Ranking Antibody Variants Against a Bacterial Glyoxalase

The target is a bacterial glyoxalase, and its site is a mostly helical surface bordered by loops. The binder is an antibody Fv.

Target sequence: MSYDMMVFDPAVAPRDAAAFLEWYDAQTEWSEKHEYDDPAVSVPALQAWFAAIVEHFPPMNGPLADDEDDRPEVTDYSVGQHVIYASFADSVAENAHGLVQVLANAHQVGFFDASGDGAIVFPDGTVVVPE

Starting antibody: VH: EVQLVQSGAEVKKPGESLKISCKGSGYTFTDYAMGWVRQMPGKGLEWMGDILPVISRSYYSEKFKVQVTISADKSISTAYLQWSSLKASDTAMYYCARIPLTQGYAIDYWGQGTLVTVSS VL: DIVMTQTPLSLSVTPGQPASISCRSSQSIESSYGIISLHWYLQKPGQSPQLLIYEVSNRYEGVPDRFSGSGSGTDFTLKISRVEAEDVGVYYCMQHRKTKETFGQGTKVEIK

In silico complex, binder last:
């Protein structure tokens, strides 16, 4: 019932598809010692991306969450130092897919289409698609 | 080269409908928001609202929320400002405004303006 | 709505002298992430507005370094270190917060 996408720190993410997927698996073990709900832990570009996206897709958790907001745009974010993973409701997924990518380009962060075709997009225009 | 080209001046009567346009060129239209700003004769700038074309979502100031419709056609890189029933008080210059999705929503390019005159 | 109040509303300056324009918001415009979306525009006579300063203090490309912005909290200032004839026009501050935007009422700058 969700469409998942991730933005990432391009300075640390591998550019090889197999290495990226191993890195992705490690990142999504959520083993950093913090709550994964506050962008203060993220690198500056990811913080800026998060600040922009939440104006349109508000966070479900963390310091800016509104417990009484039940709109489908309310989104589950998992916020790490080098990745932000977002689970969008299916009903808003098409709009989210567009906006996540436009903002990733604007803030020069990477984009990974986790629920889609698995495209890995770097801000320099490099696109990697795993087999 | 970035350009915002607005439709020509309009002379209308109260109660008539109107749709004015702003065509963006020289950039990827869906990478930016497009705002509309009113300037009444001899007065300052007033924010009316904007559209984010990538998600087809419009945002309005409270003053204009029920008075105008802001829309866009991504296929021709054009934003619109529309009234269903004009009033004499709608006489003003209307600017479109390109807004990068960074830099705090600052307006980096402005259209040439469309003068709308509403009189009986 | 956040009200932006500019002072003075009109300013007459001897060429080569400094000018200072104040913009005050009715409440804090700082985001939870420390971003202050406060911008300055100039509308020269008979022209569309143009961006001067974005996010309090950043000069837009091509803007002369005699223009500077500063401020925090609710109080912001645009300074022109030496006013030139081409600087004549109406200066506006604008804020953005949570998809809401408002302009100040404008400050007309003239050469005397």
């Amino acid at each position: 019932m969700s469409y998942d996408m991730m933005v990432f720190d391009p300075a640390v993410a591998p550019r090889d598809a197999a290495a990226f997927l191993e890195w992705y698996d490690a990142q999504t073990e959520w083993s950093e010692k913090h709550e994964y709900d506050d962008p203060a832990v993220s690198v500056p570009a990811l913080q800026a991306w998060f600040a922009a996206i939440v104006e349109h897709f508000p966070p479900m958790n963390g310091p800016l969450a509104d417990d009484e907001d039940d709109r489908p745009e309310v989104t589950d974010y998992s916020v790490g130092q080098h990745v932000i993973y977002a689970s969008f409701a299916d009903s808003v997924a098409e709009n989210a897919h567009g906006l996540v990518q436009v903002l990733a380009n604007a803030h020069q962060v990477g984009f990974f289409d986790a629920s889609g075709d698995g495209a890995i997009v770097f801000p320099d225009g490099t696109v990697v698609v795993p087999e | 080269e970035v350009q915002l080209v607005q439709s020509g001046a309009e002379v209308k009567k109260p109660g008539e409908s109107l749709k004015i346009s702003c065509k963006g060129s020289g950039y990827t239209f869906t990478d930016y928001a497009m705002g509309w700003v009113r300037q009444m004769p001899g007065k300052g700038l007033e924010w009316m609202g904007d559209i984010l074309p990538v998600i087809s979502r419009s945002y309005y100031s409270e003053k204009f929320k029920v008075q105008v419709t802001i829309s866009a056609d991504k296929s021709i890189s054009t934003a619109y400002l529309q009234w269903s029933s004009l009033k004499a008080s709608d006489t003003a210059m209307y600017y479109c405004a390109r807004i990068p999705l960074t830099q705090g929503y600052a307006i980096d390019y402005w259209g040439q303006g469309t003068l709308v005159t509403v009189s009986s | 709505d956040i009200v932006m109040t500019q002072t003075p509303l009109s300013l007459s300056v001897t060429p080569g002298q400094p000018a200072s324009i104040s913009c005050r918001s009715s409440q804090s415009i700082e985001s939870s992430y420390g971003i202050i979306s406060l911008h300055w525009y100039l509308q020269k006579p008979g022209q569309s507005p143009q961006l001067l300063i974005y996010e309090v203090s950043n000069r837009y490309e091509g803007v002369p370094d005699r223009f500077s912005g500063s401020g925090s909290g609710t109080d912001f200032t645009l300074k022109i270190s030496r006013v030139e004839a081409e600087d004549v026009g109406v200066y506006y501050c604008m804020q953005h917060r949570k998809t809401k935007e408002t302009f100040g009422q404008g400050t007309k700058v003239e050469i005397k």

The site offers nonpolar side chains such as Leu64, Leu99, Val102 and Leu103, alongside the polar Glu55 and His56. Antibody residues are always marked heavy or light, unmarked residues are the target's, and numbering runs sequentially along each chain. Every structure and outcome here comes from computing and comparing models, with nothing measured.

We begin with light Ser32, which rests against Leu64 from CDR-L1. Would light S32L be considered an affinity-maturing mutation?

Result: Yes, it matures predicted affinity, and the variant becomes the current lead. Leucine touches Pro63 as well as Leu64, so a larger side chain probably covers this target loop better.

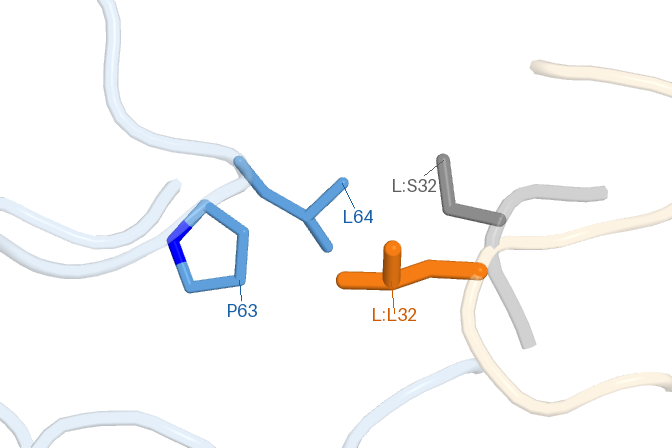
Light S32L beside Pro63 and Leu64, with the old side chain gray, the new one orange and target residues blue. Only one of the repeated predictions is pictured each time, with dashes for its possible hydrogen bonds; the text follows the consensus of the predictions, so the two can differ.

Heavy Ile55, in CDR-H2, lies against Asn95 and Leu99. Does heavy I55L reduce affinity for the target?

Result: Yes, it reduces modelled affinity, so isoleucine stays. Leucine keeps both partners and also reaches His56 and Phe57. Since the two are similarly nonpolar, shape seems to matter more than added contact.

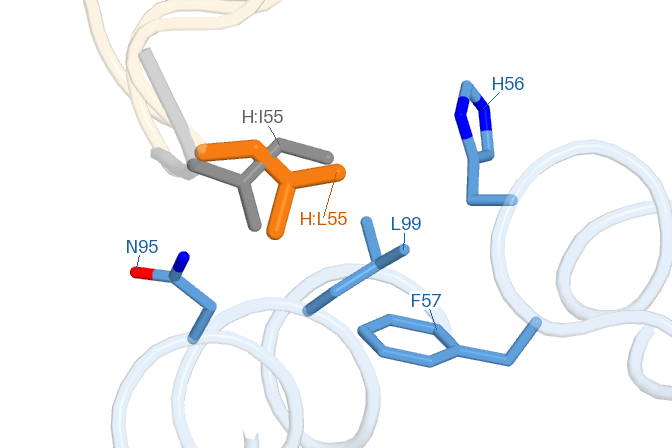
Heavy I55L with target His56, Phe57, Asn95 and Leu99.

Light His96, in CDR-L3, hydrogen-bonds to Glu55. How does light H96R compare with the current lead in affinity?

Result: It is predicted to outperform the lead, and we keep it. The hydrogen bond becomes a salt bridge, and arginine's broad, positively charged tip is probably a better partner for the carboxylate.

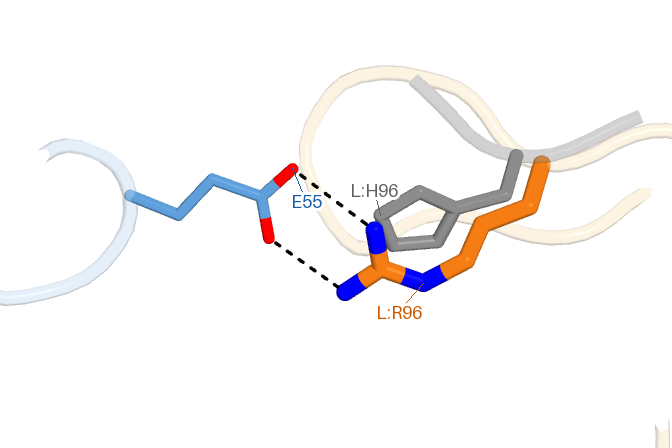
Light H96R with target Glu55.

Heavy Thr102, in CDR-H3, touches Ala106 and His107. Is heavy T102L bad news for binding?

Result: Yes, it is bad news for predicted binding, and threonine stays. Leucine holds Ala106 but loses His107, although light Tyr33 gains contact with Phe50 and Leu64. A wholly nonpolar side chain may be ill suited to this spot.

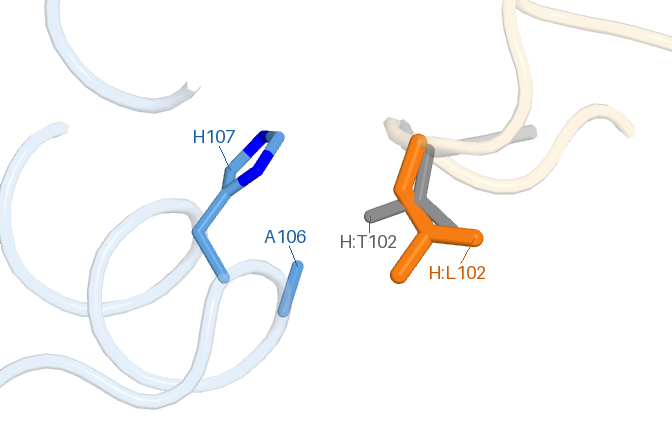
Heavy T102L with target Ala106 and His107.

Light Glu101, in CDR-L3, has no lasting contact with the target. Suppose we need a binder at least as good as the current lead. Does light E101R clear that bar?

Result: Yes, it surpasses it in the prediction and is carried forward. Arginine finds no stable partner either, so contacts do not explain the gain. Reversing the charge may suit a target that is acidic overall.

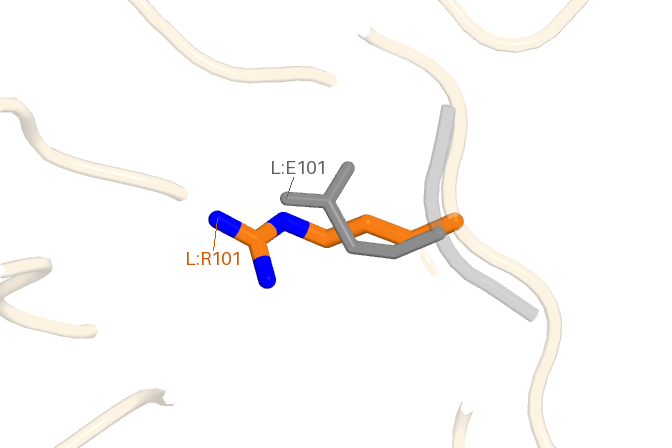
Light E101R, with no target residue near enough to draw.

Heavy Tyr59, in CDR-H2, both leans on His56 and hydrogen-bonds to it. Would heavy Y59N count as affinity maturation?

Result: No, it erodes computed affinity, and we keep tyrosine. Asparagine makes neither contact, probably because it is too short. Heavy Arg57 takes up both interactions with His56 but loses its salt bridge to Glu73, and light Thr99 comes away from Glu55.

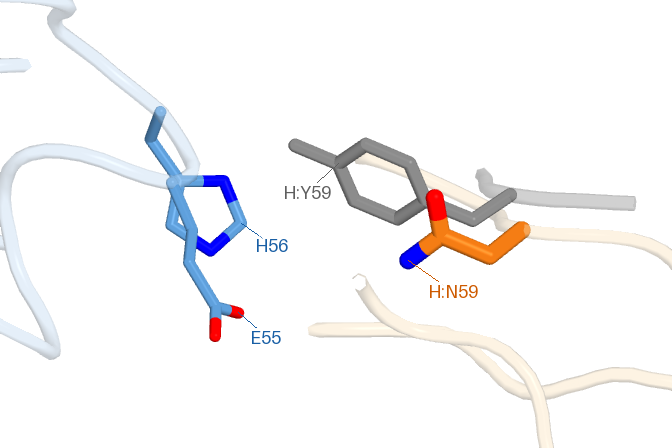
Heavy Y59N with target Glu55 and His56.

Return to light Arg96 and its salt bridge with Glu55. Does light R96K reduce affinity?

Result: Yes, predicted affinity drops, so arginine remains. Lysine still forms the bridge, while light Thr99 loses Glu55 and heavy Arg57 gains contact with Glu73. Charge alone seems insufficient, and arginine's reach and hydrogen-bonding geometry may make the difference.

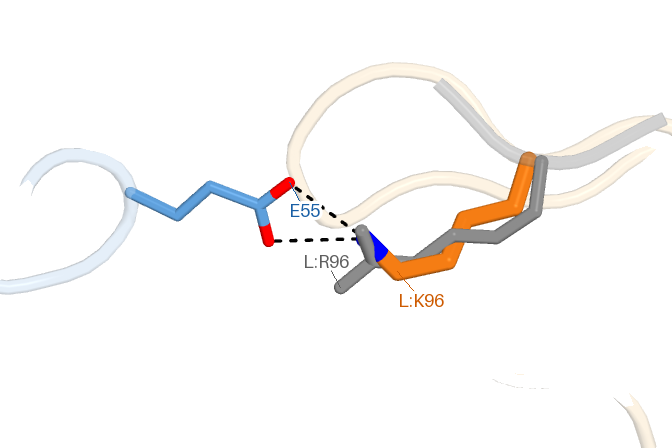
Light R96K with target Glu55.

The next step pairs two mutations. Heavy Asp31, in CDR-H1, only grazes Val102, while heavy Ile55 now sits against His56, Asn95 and Leu99. How does heavy D31S with heavy I55R compare with the current lead?

Result: It falls far short in the prediction, and neither mutation is kept. The antibody cannot be placed reliably on the target, so there are no new contacts to read. A long, charged side chain beside Leu99 is a plausible cause, but this step cannot separate the two mutations.

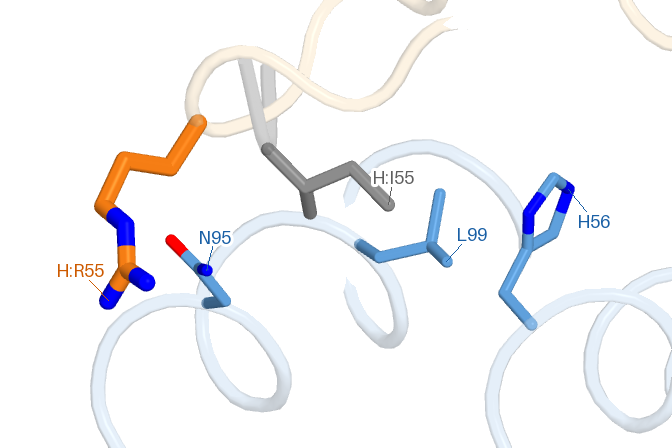
Heavy I55R, with the variant laid onto the earlier design's pose, beside target His56, Asn95 and Leu99.

Now change heavy Ile55 alone, with the same neighbours of His56, Asn95 and Leu99. Is heavy I55Q bad news for binding?

Result: Yes, very bad news for modelled binding, and the lead is unchanged. Glutamine retains only Leu99. Heavy Leu52 loses His56 and Leu99, and heavy Val54 loses Leu99 too. New contacts from heavy Leu101 to Val102 and from light Tyr33 to target Val54 do not compensate. A flexible, polar side chain apparently loosens the whole CDR-H2 cluster.

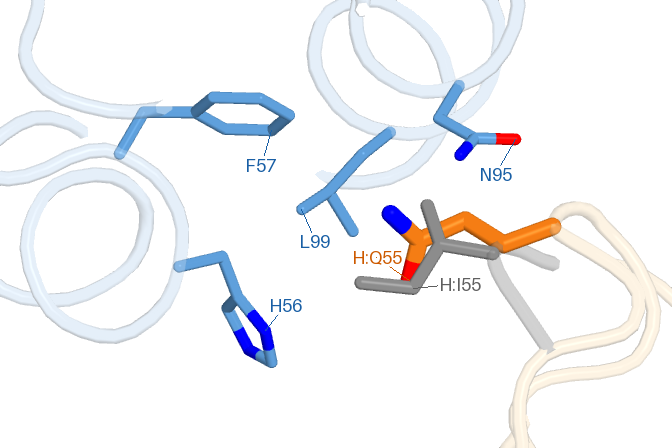
Heavy I55Q with target His56, Phe57, Asn95 and Leu99.

Heavy Leu52, in CDR-H2, contacts His56 and Leu99, and light Leu32 contacts Leu64. We again want at least to equal the current lead. Does heavy L52F with light L32N meet that standard?

Result: Yes, it is predicted to exceed it, and both mutations go forward. Phenylalanine touches only His56, and asparagine keeps Leu64. An aromatic ring may sit well against the histidine, though this step alone cannot assign the credit.

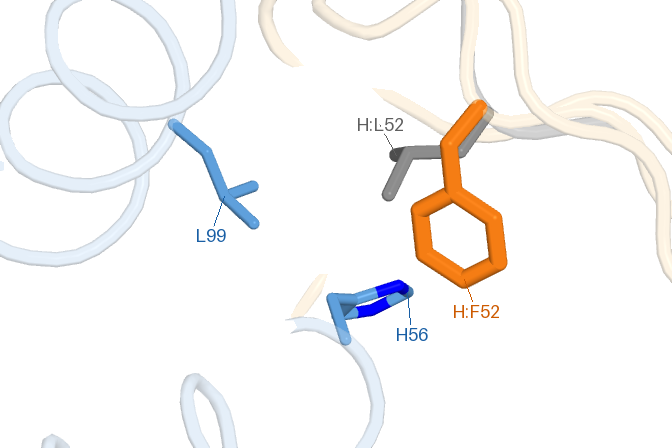
Heavy L52F with target His56 and Leu99.

Light Asn32 now lies against Leu64. Would the reversal, light N32L, be an affinity-maturing mutation?

Result: No, predicted affinity stays about flat, and asparagine remains. Leucine also touches Leu64, while light Tyr33 loses Phe50. These similarly sized residues seem interchangeable here, which points to heavy L52F as the source of the previous gain.

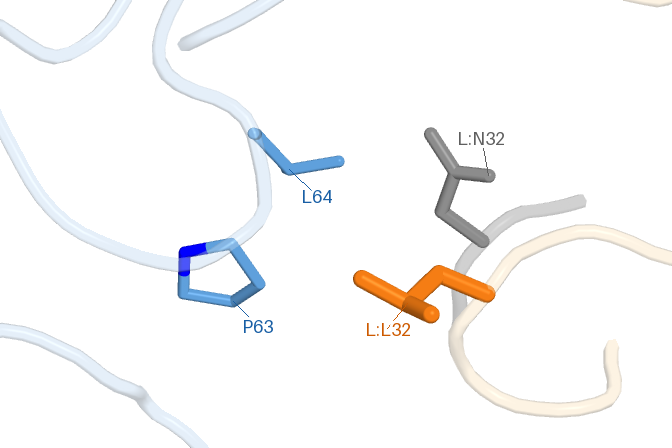
Light N32L with target Pro63 and Leu64.

Heavy Thr102 still meets Ala106 and His107. Does heavy T102Y lower affinity?

Result: No, it leaves computed affinity much as it is, and we retain threonine. Tyrosine touches only Ala106, but the backbone of heavy Leu101 gains a hydrogen bond to His107. That bond, or keeping a hydroxyl, may explain why tyrosine is tolerated where leucine is not.

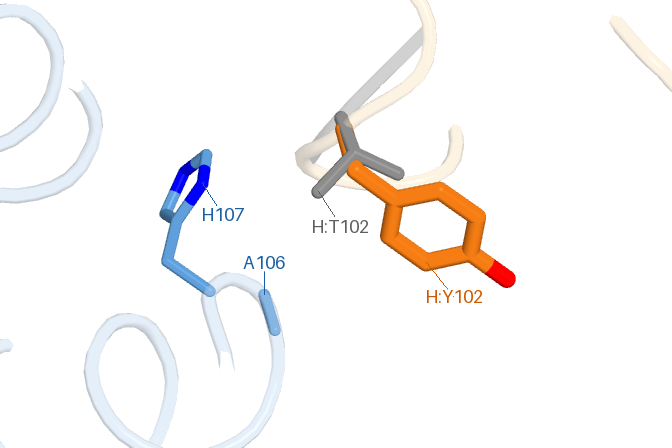
Heavy T102Y with target Ala106 and His107.

Consider light Arg96 again, paired with Glu55. Where does light R96S stand against the current lead?

Result: Its predicted affinity falls far short, so arginine stays. Serine makes no persistent contact, and heavy Ile55 loses its backbone hydrogen bond to Asn95, although heavy Arg57 picks up Glu73. A short, neutral side chain presumably cannot replace the salt bridge.

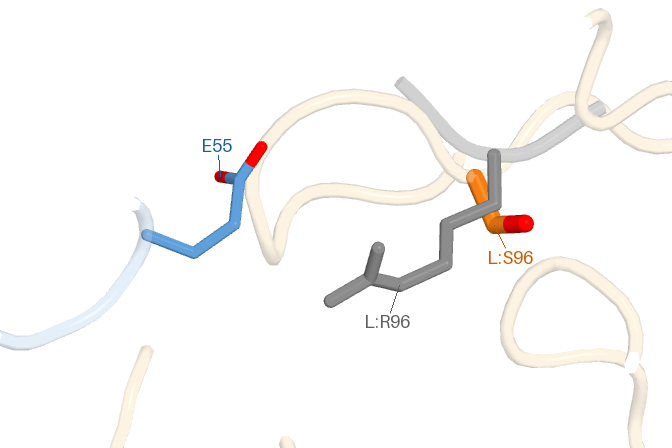
Light R96S with target Glu55.

Heavy Leu101, in CDR-H3, nestles against Leu103. Does heavy L101I spell bad news for binding?

Result: Yes, predicted binding is much weaker, and leucine stays. Isoleucine touches Val102 and Ala106 as well as Leu103, and heavy Arg57 meets Glu73, so the contacts do not explain the loss. Branching next to the backbone may strain the loop.

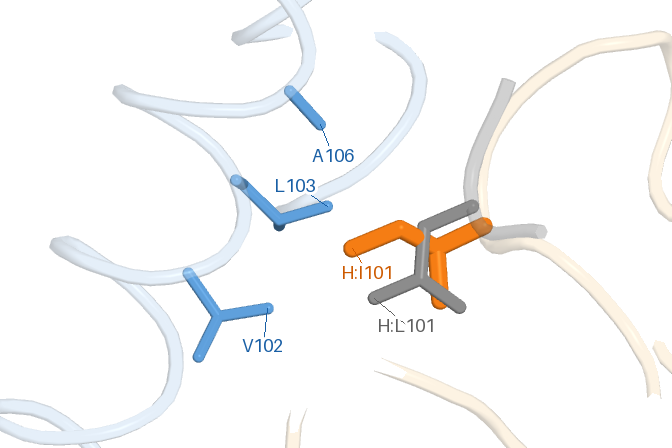
Heavy L101I with target Val102, Leu103 and Ala106.

Heavy Ile55 contacts His56, Asn95 and Leu99, with a backbone hydrogen bond to Asn95. If the current lead sets the bar, does heavy I55N clear it?

Result: No, it is predicted to fall far below, and isoleucine remains. Asparagine touches Asn95 and hydrogen-bonds to its backbone, but gives up His56 and Leu99. The antibody shifts, with heavy Leu101 gaining Val102 and light Thr99 losing Glu55. A polar bond seems a poor substitute for isoleucine's nonpolar fit.

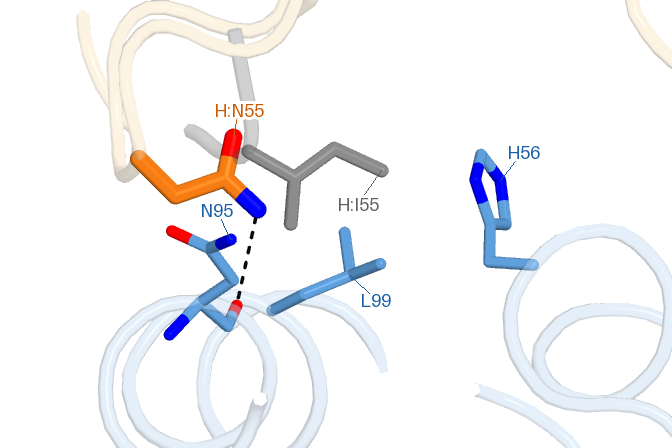
Heavy I55N with target His56, Asn95 and Leu99.

The best design overall carries heavy L52F with light S32N, H96R and E101R. Its predicted binding is far better than that of the starting antibody, and its interface is modelled with confidence.

Final antibody: VH: EVQLVQSGAEVKKPGESLKISCKGSGYTFTDYAMGWVRQMPGKGLEWMGDIFPVISRSYYSEKFKVQVTISADKSISTAYLQWSSLKASDTAMYYCARIPLTQGYAIDYWGQGTLVTVSS VL: DIVMTQTPLSLSVTPGQPASISCRSSQSIESNYGIISLHWYLQKPGQSPQLLIYEVSNRYEGVPDRFSGSGSGTDFTLKISRVEAEDVGVYYCMQRRKTKRTFGQGTKVEIK

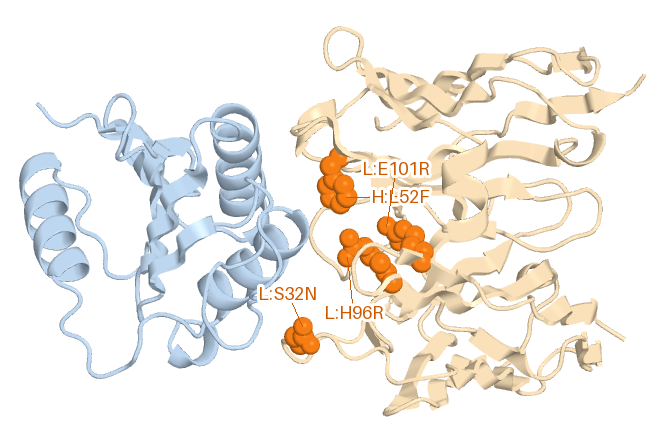
The whole final complex, with the target pale blue, the antibody pale orange and side chains that differ from the start as orange spheres.

So what does this target want? In CDR-H2, the predictions favor aromatic rings against His56, supplied by heavy Phe52 and heavy Tyr59, and the particular nonpolar shape of heavy Ile55 against His56, Asn95 and Leu99. They also favor heavy Leu101 on Leu103, light Arg96 bridging to Glu55, and arginine over glutamate at light 101. Heavy Val54 and light Tyr33 add packing, though neither is varied here.

There is some latitude at light 32, for asparagine or leucine, and at heavy 102, for threonine or tyrosine but not leucine. The predictions argue against polar side chains at heavy 55, asparagine at heavy 59, and giving up arginine at light 96, even for lysine. They also warn against treating leucine and isoleucine as equivalent at heavy 55 or heavy 101.